# Replacements in a minibinder against Cas2

The target was the bacterial CRISPR-associated endoribonuclease Cas2.

Target sequence: MPMTVVVTRDVADRYRGFLASVMPEVAPGVYVSPEVSRAVRERIWTVLSDWWATMPGGSVVMSWRDGTSAGGLGLAMLGTPPVELADLDGVLVVRRKASTPPVL

Starting minibinder: EEYSEKYMDAAIDIGAIAAQFGVRFNLPPSEKFLKKLRKLLEEGIKKGKIVTDEDVRRVIVAFAKENGVPYKVFNDNN

Predicted starting complex, target first:
């Protein structure tokens, strides 16, 4: 089963409390589990997203292996500008839509 | 199978409820613990014994203590 990673920054404590109850906290605000199926991952994200509607602040990034996405990377985000994944001459790069290009 | 969908649904539901009332579990609790806690909360609310947010937290903490489940209490202000 592919690895799922969630990284939080400056979020309300309920986010970290919930994530710790369902995924190992391997460092402050960092949650990692190889035992999260696609269905479970989506339900976790639904909880985070629902809370975000009334308790936004900070950021949450969820990453997983996704064989159907560019570079095999699945991403979901709260609190950061959306990013795009692109293939630049065989190198997977990240672009933020707000202004700063990720490629150097 | 060690992480059935039914188990994970219960863990997500109870974990979200606990976190909403300022309690976290350090690892996903057992399915038996989750089922009993859900029933305890539902019955306490139906009987009018659980009314306030503090009542909910108190029941969750007491039950975790009784079952030796590691937990932490936090404030939802950060």

All structures and outcomes described here were computed, and none came from a binding measurement.

## Trial 1: F25→I and P29→K

Replacing F25→I and P29→K in the binder left predicted affinity about the same. Both original residues only grazed the target near S21. The backbone of I25, in the binder's strand, hydrogen-bonded to target S21, and K29, in a loop, formed a salt bridge with target E35. These polar contacts brought no net gain, and the starting sequence remained the working design.

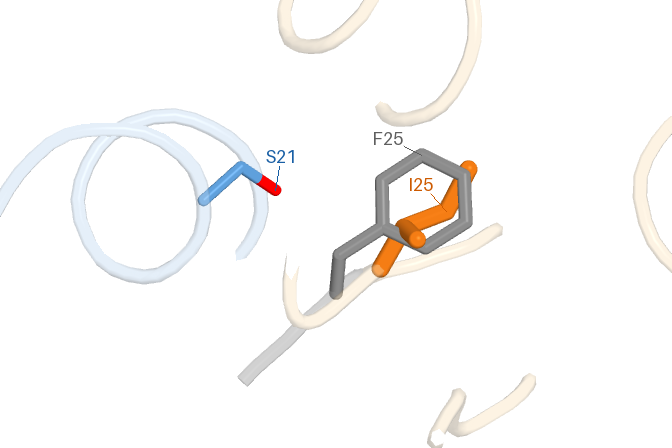
F25→I beside target S21, with the old side chain gray, the new one orange and target residues blue. The close-ups each come from a single predicted structure, whose polar contacts are dashed; some don't hold up in repeat predictions, and the text doesn't count them.

## Trial 2: D9→N

The replacement D9→N was predicted to boost binding. In the binder's first helix, D9 had formed a salt bridge with target R43. N9 stayed against that arginine and hydrogen-bonded to it through both side chain and backbone, while binder E5 gained contact with target V40. A neutral amide may have suited this spot because it can accept a hydrogen bond without the cost of stripping water from a charge. The variant became the working design.

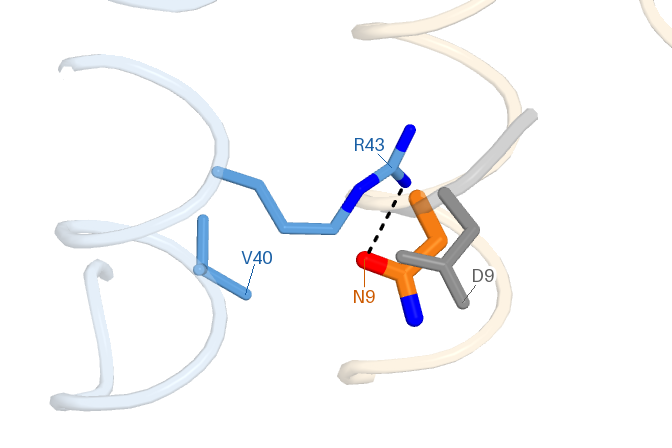
D9→N with target V40 and R43.

## Trial 3: R24→K and F74→Y

Predicted affinity fell with R24→K and F74→Y. At strand position 24, lysine still lay against target G17 but lacked the arginine's salt bridge to target E25. In the loop near the binder's C-terminus, Y74 kept the phenylalanine's contacts with target D13 and R14 but lost G17. Either loss could have mattered, and neither replacement was kept.

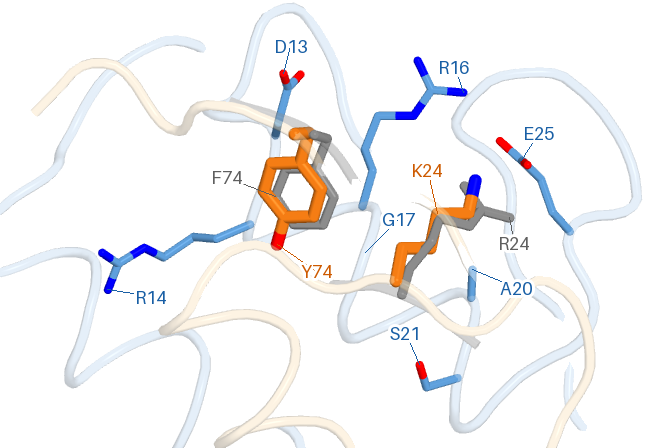
R24→K and F74→Y with target D13, R14, R16, G17, A20, S21 and E25.

## Trial 4: L27→R and N75→D

With L27→R and N75→D, predicted affinity rose. Both loop positions were peripheral: R27 brushed target A20 where leucine had made no lasting contact, and D75, like the asparagine before it, only skimmed target D13. Binder P28, however, gained contacts with target V22 and M23. Better seating of that loop was a possible explanation, though neither replacement could be credited alone. Both entered the working design.

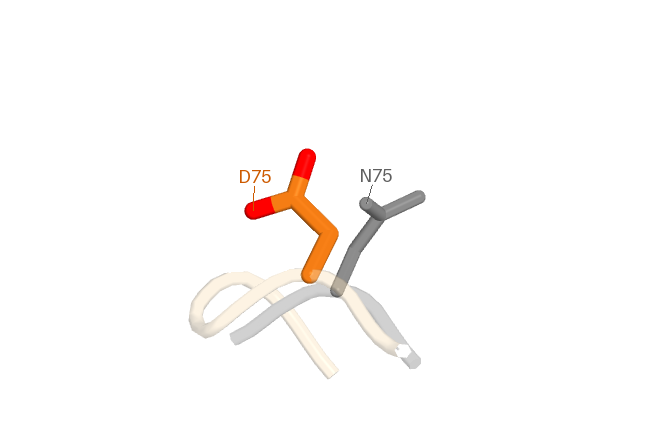
N75→D, with no target residue near enough to be drawn.

## Trial 5: E5→M

E5→M was predicted to diminish binding. Glutamate, near the start of the binder's first helix, had rested against target V40, and methionine reached A39 as well. Elsewhere, binder F25 lost contact with target S21, and binder P28 with target M23. The added nonpolar contact may not have offset these losses, and E5 was retained.

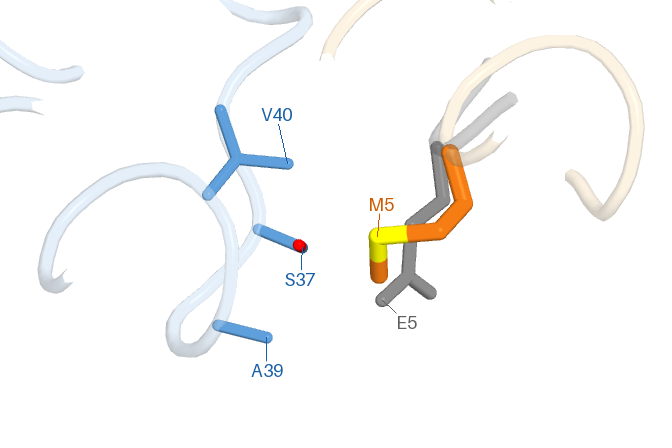
E5→M with target S37, A39 and V40.

## Trial 6: G15→M and A19→S

Predicted affinity decreased sharply with G15→M and A19→S, both in the first helix. Glycine had scarcely met target F18 and S21, whereas M15 pressed against both and against V22. S19 kept the alanine's contact with target F18 and hydrogen-bonded to the backbone of R14 and F18.

Meanwhile, the salt bridge from binder R24 to target E25 disappeared, as did the contacts of binder E5 with target V40 and binder F25 with target S21. The methionine may have crowded a close-fitting surface, or the serine hydroxyl may have been costly to bury. Both were discarded.

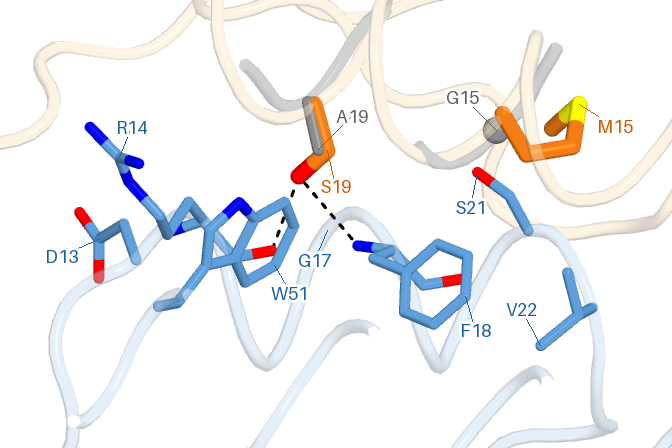
A19→S and G15→M with target D13, R14, G17, F18, S21, V22 and W51.

## Trial 7: E1→S, R24→K and N26→H

Together, E1→S, R24→K and N26→H increased predicted affinity. Binder positions 1 and 26 made no persistent target contact before or after. K24 kept the contact with target G17 and, unlike in trial 3, the salt bridge to E25, although it lay near the like charge of target R16. Binder M8 gained contact with target V22, while binder F25 lost its contact and backbone hydrogen bond with target S21.

These mixed changes did not clearly explain the gain, but they showed that lysine could serve at position 24. All three replacements were carried forward.

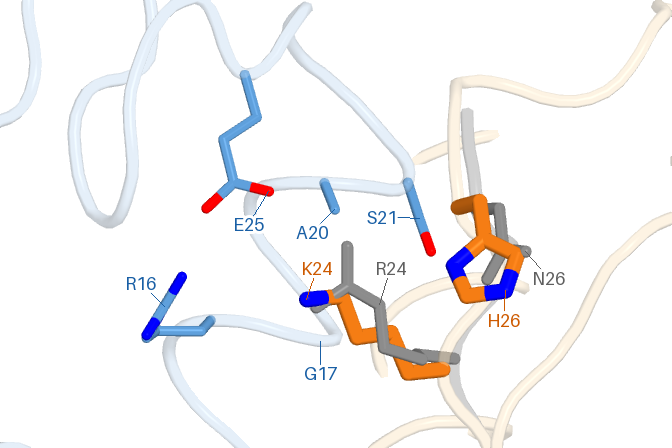
R24→K and N26→H with target R16, G17, A20, S21 and E25.

## Trial 8: A16→T

A16→T made little difference to predicted affinity. Threonine, like alanine, sat against target F18 from the binder's first helix. Binder Q20 gained contact with target W51, and binder P28 with target P24, while binder M8 lost target V22. The site appeared to accommodate a slightly larger side chain without benefit, and the working design kept A16.

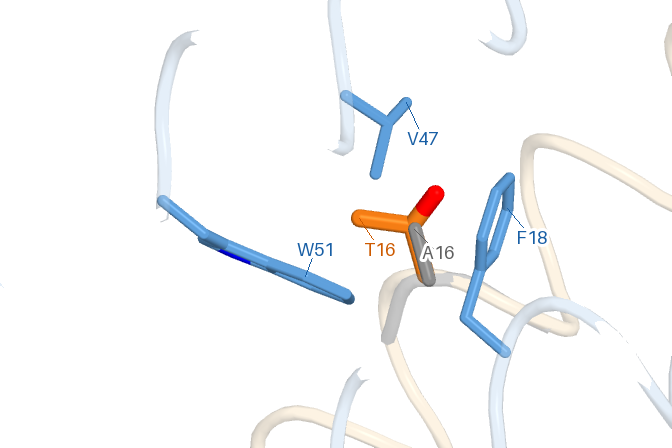
A16→T with target F18, V47 and W51.

## Trial 9: F74→H

Predicted affinity decreased when the binder received F74→H. Both rings lay against target D13 and R14, so the contacts did not account for the result. The larger, less polar phenyl ring may have covered the aliphatic parts of those side chains better. A preference for a nonpolar ring would also fit the tyrosine variant in trial 3. F74 stayed.

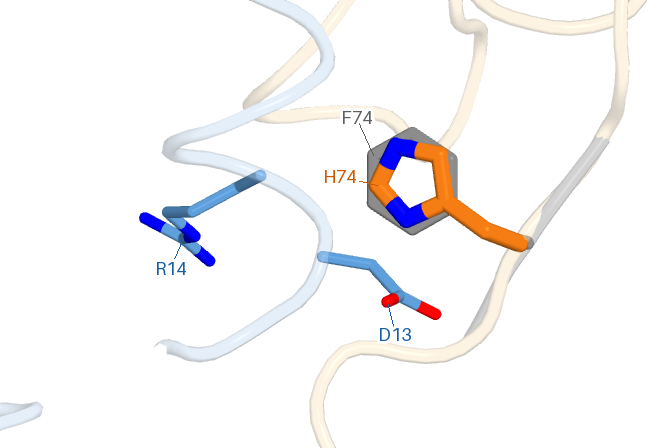
F74→H with target D13 and R14.

## Trial 10: I12→E and A19→V

The pair I12→E and A19→V was predicted to diminish binding greatly, and the complex could no longer be modelled reliably. In the working design, I12 had nestled among target F18, R43 and I44, and A19 had rested against target R14 and F18. Glutamate would have put a charge into a largely hydrophobic site, and branched valine may have been too bulky for position 19. Their effects could not be separated, and neither was adopted.

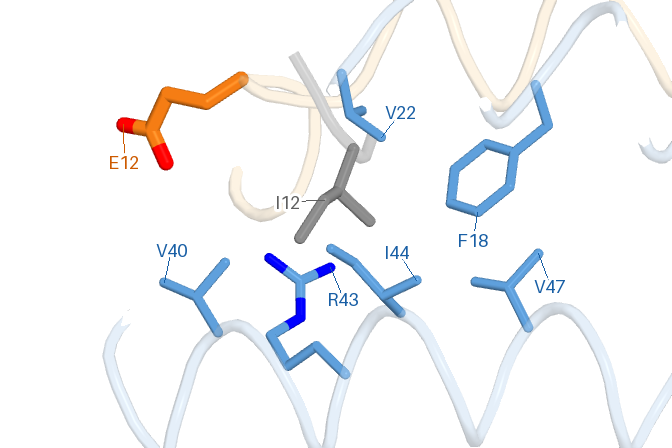
I12→E, with the variant laid onto the earlier design's pose, beside target F18, V22, V40, R43, I44 and V47.

## Trial 11: E31→F

Predicted affinity was essentially unchanged by E31→F. Position 31, in the binder's second helix, had no stable contact with the target as either residue. The aromatic ring apparently had no target surface to cover, and E31 was retained.

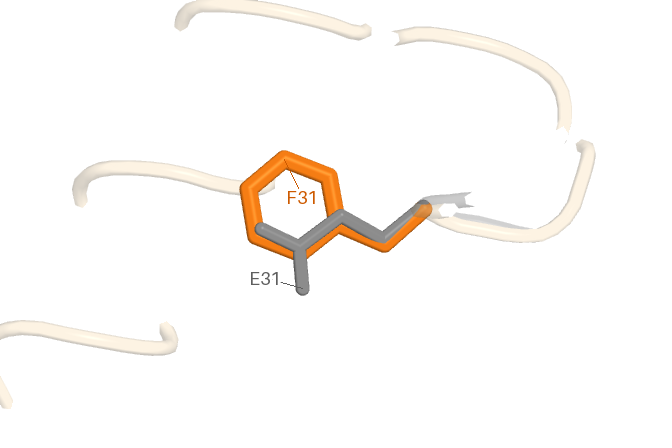
E31→F, with no target residue within drawing range.

## Trial 12: K24→F

K24→F caused a steep fall in predicted affinity. Phenylalanine still touched target G17 and removed the like-charge pairing with R16, but it could not form the salt bridge to E25. Binder E5 also lost contact with target V40. This single replacement suggested that attraction to E25 outweighed any repulsion from R16. The working design kept K24.

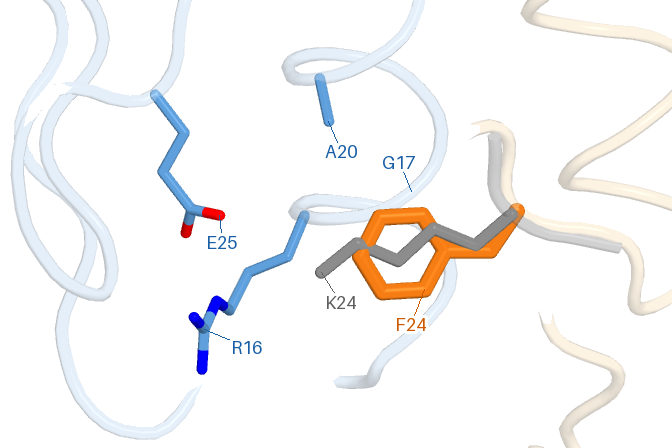
K24→F with target R16, G17, A20 and E25.

## Trial 13: I12→W

With I12→W alone, predicted affinity fell steeply. No dependable binding arrangement emerged, so the tryptophan's contacts were uncertain. The space that isoleucine had filled between target F18, R43 and I44 was probably too small for an indole ring, implying that shape mattered there as well as hydrophobicity. The replacement was rejected.

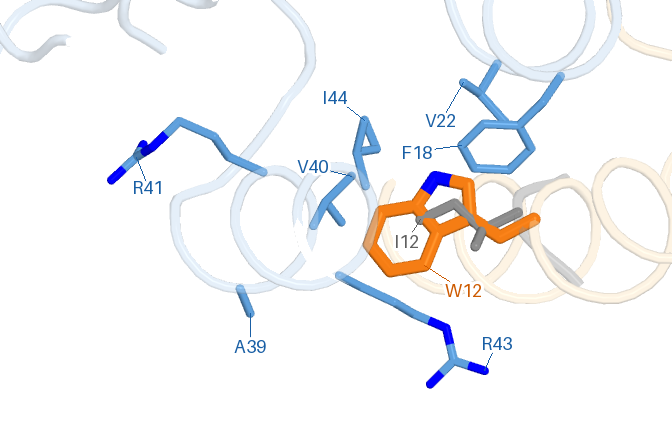
I12→W with target F18, V22, A39, V40, R41, R43 and I44.

## Trial 14: I12→R, D13→Q and K24→Y

The combination of I12→R, D13→Q and K24→Y greatly decreased predicted affinity, and the binder docked differently. R12 lay against target M23 and P24, away from the isoleucine's site. Q13, in the first helix, lost the aspartate's salt bridge to target R43 and found no lasting partner. Y24 left target G17 and E25 for F18, V40 and R43. Losing a hydrophobic anchor and the charge pairs together probably undid the original arrangement. None of the replacements was kept.

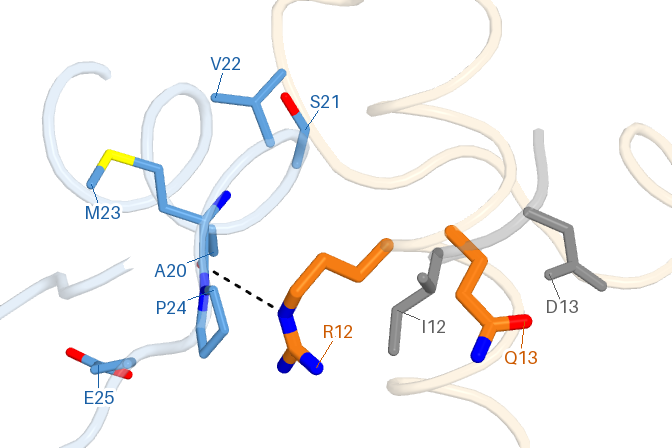
I12→R and D13→Q, with the old binder laid onto the new pose, beside target A20, S21, V22, M23, P24 and E25.

## Trial 15: R27→L, F74→H and D76→W

R27→L, F74→H and D76→W together were predicted to diminish binding severely. Binder D76 had formed a salt bridge with target R14, hydrogen-bonded to its backbone and rested against R14 and M55. W76 made only a hydrogen bond from its own backbone to R14. H74 touched target D13 but no longer R14, L27 lost the arginine's slight contact with target A20, and binder P28 lost target V22.

A looser hold on R14 was a plausible cause. However, F74→H had already lowered predicted affinity alone, and the share due to D76→W was not isolated. The working design was unchanged.

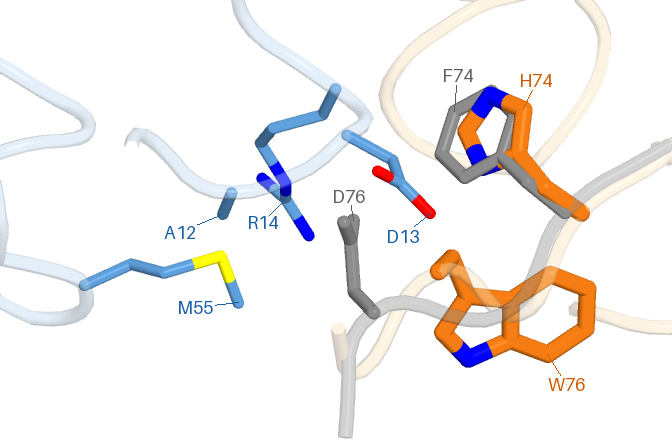
D76→W and F74→H with target A12, D13, R14 and M55.

## Trial 16: A11→H

Predicted affinity decreased greatly with A11→H, and the binder's placement became uncertain. Alanine, in the first helix, had only lightly touched target S21 and V22. That light contact may have concealed a narrow gap, with room for a methyl group but not an imidazole ring. A11 was retained.

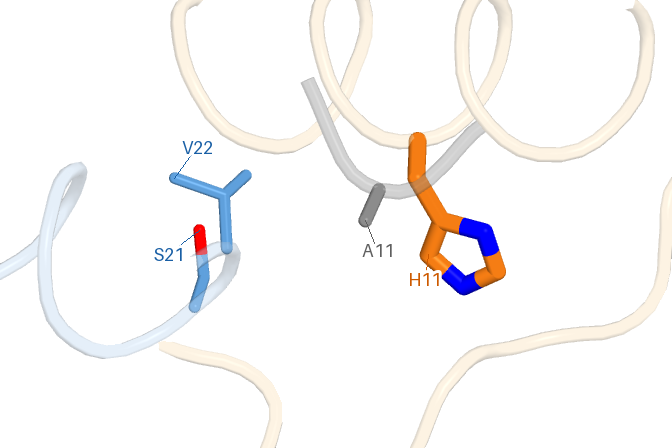
A11→H with target S21 and V22.

## Trial 17: I12→Y and Q20→N

I12→Y and Q20→N produced a large fall in predicted affinity, with no trustworthy model of the complex. Binder Q20 had only skirted target R14 and W51, whereas I12 had fitted closely against target F18, R43 and I44. Given the tryptophan result, an oversized ring at position 12 was the likelier cause, although Q20→N was not tested alone. Neither was carried forward.

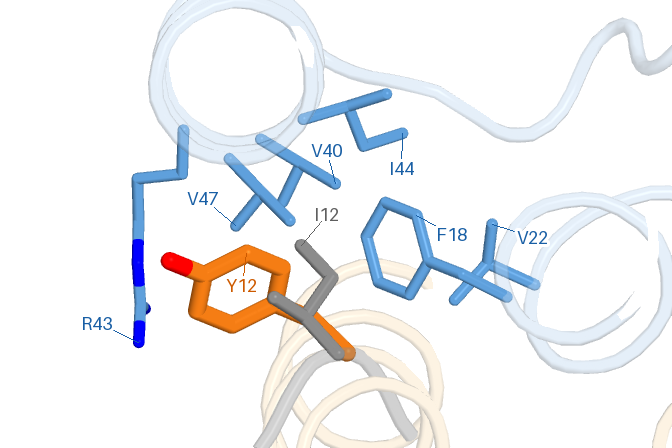
I12→Y with target F18, V22, V40, R43, I44 and V47.

## Final design and target preferences

The best design was the one reached in trial 7, carrying E1→S, D9→N, R24→K, N26→H, L27→R and N75→D. Its predicted affinity was far higher than that of the starting sequence, and its interface was modelled with confidence.

Final minibinder: SEYSEKYMNAAIDIGAIAAQFGVKFHRPPSEKFLKKLRKLLEEGIKKGKIVTDEDVRRVIVAFAKENGVPYKVFDDNN

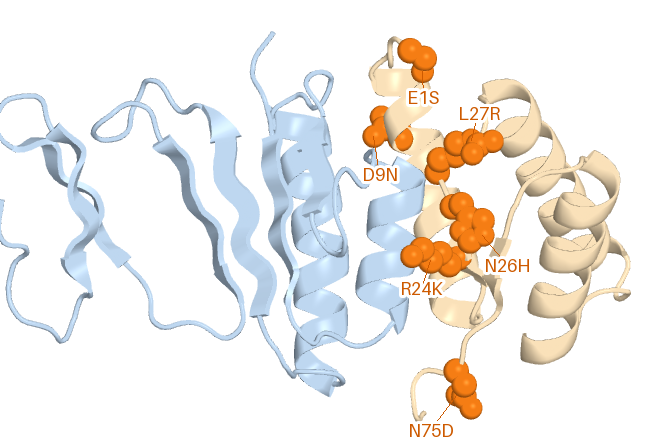
The whole final complex, with the target pale blue, the binder pale orange and side chains that differ from the start shown as orange spheres.

The predictions favored a first helix that fitted closely against the target's hydrophobic surface. Binder I12 supplied a compact, branched side chain to target F18, R43 and I44, flanked by binder M8 against target V22 and V40. Small residues suited binder positions 11, 15, 16 and 19, although threonine was tolerated at 16 and the replacements at 15 and 19 were tested only in combinations.

Around this core, the predictions favored matched polar partners. Target R43 took hydrogen bonds from a neutral amide at binder position 9 and a salt bridge from binder D13. Target E25 called for lysine or arginine at binder position 24, and target R14 was held by an acid at binder position 76 and a nonpolar ring at 74. Binder P28 covered target S21, V22 and M23.

The changes to avoid, on these predictions, were bulky or charged residues at binder position 12, a ring at 11, more polar rings at 74, and aromatic residues in place of the charges at 24 and probably 76. New contacts at the edge of the interface did not by themselves guarantee higher predicted affinity.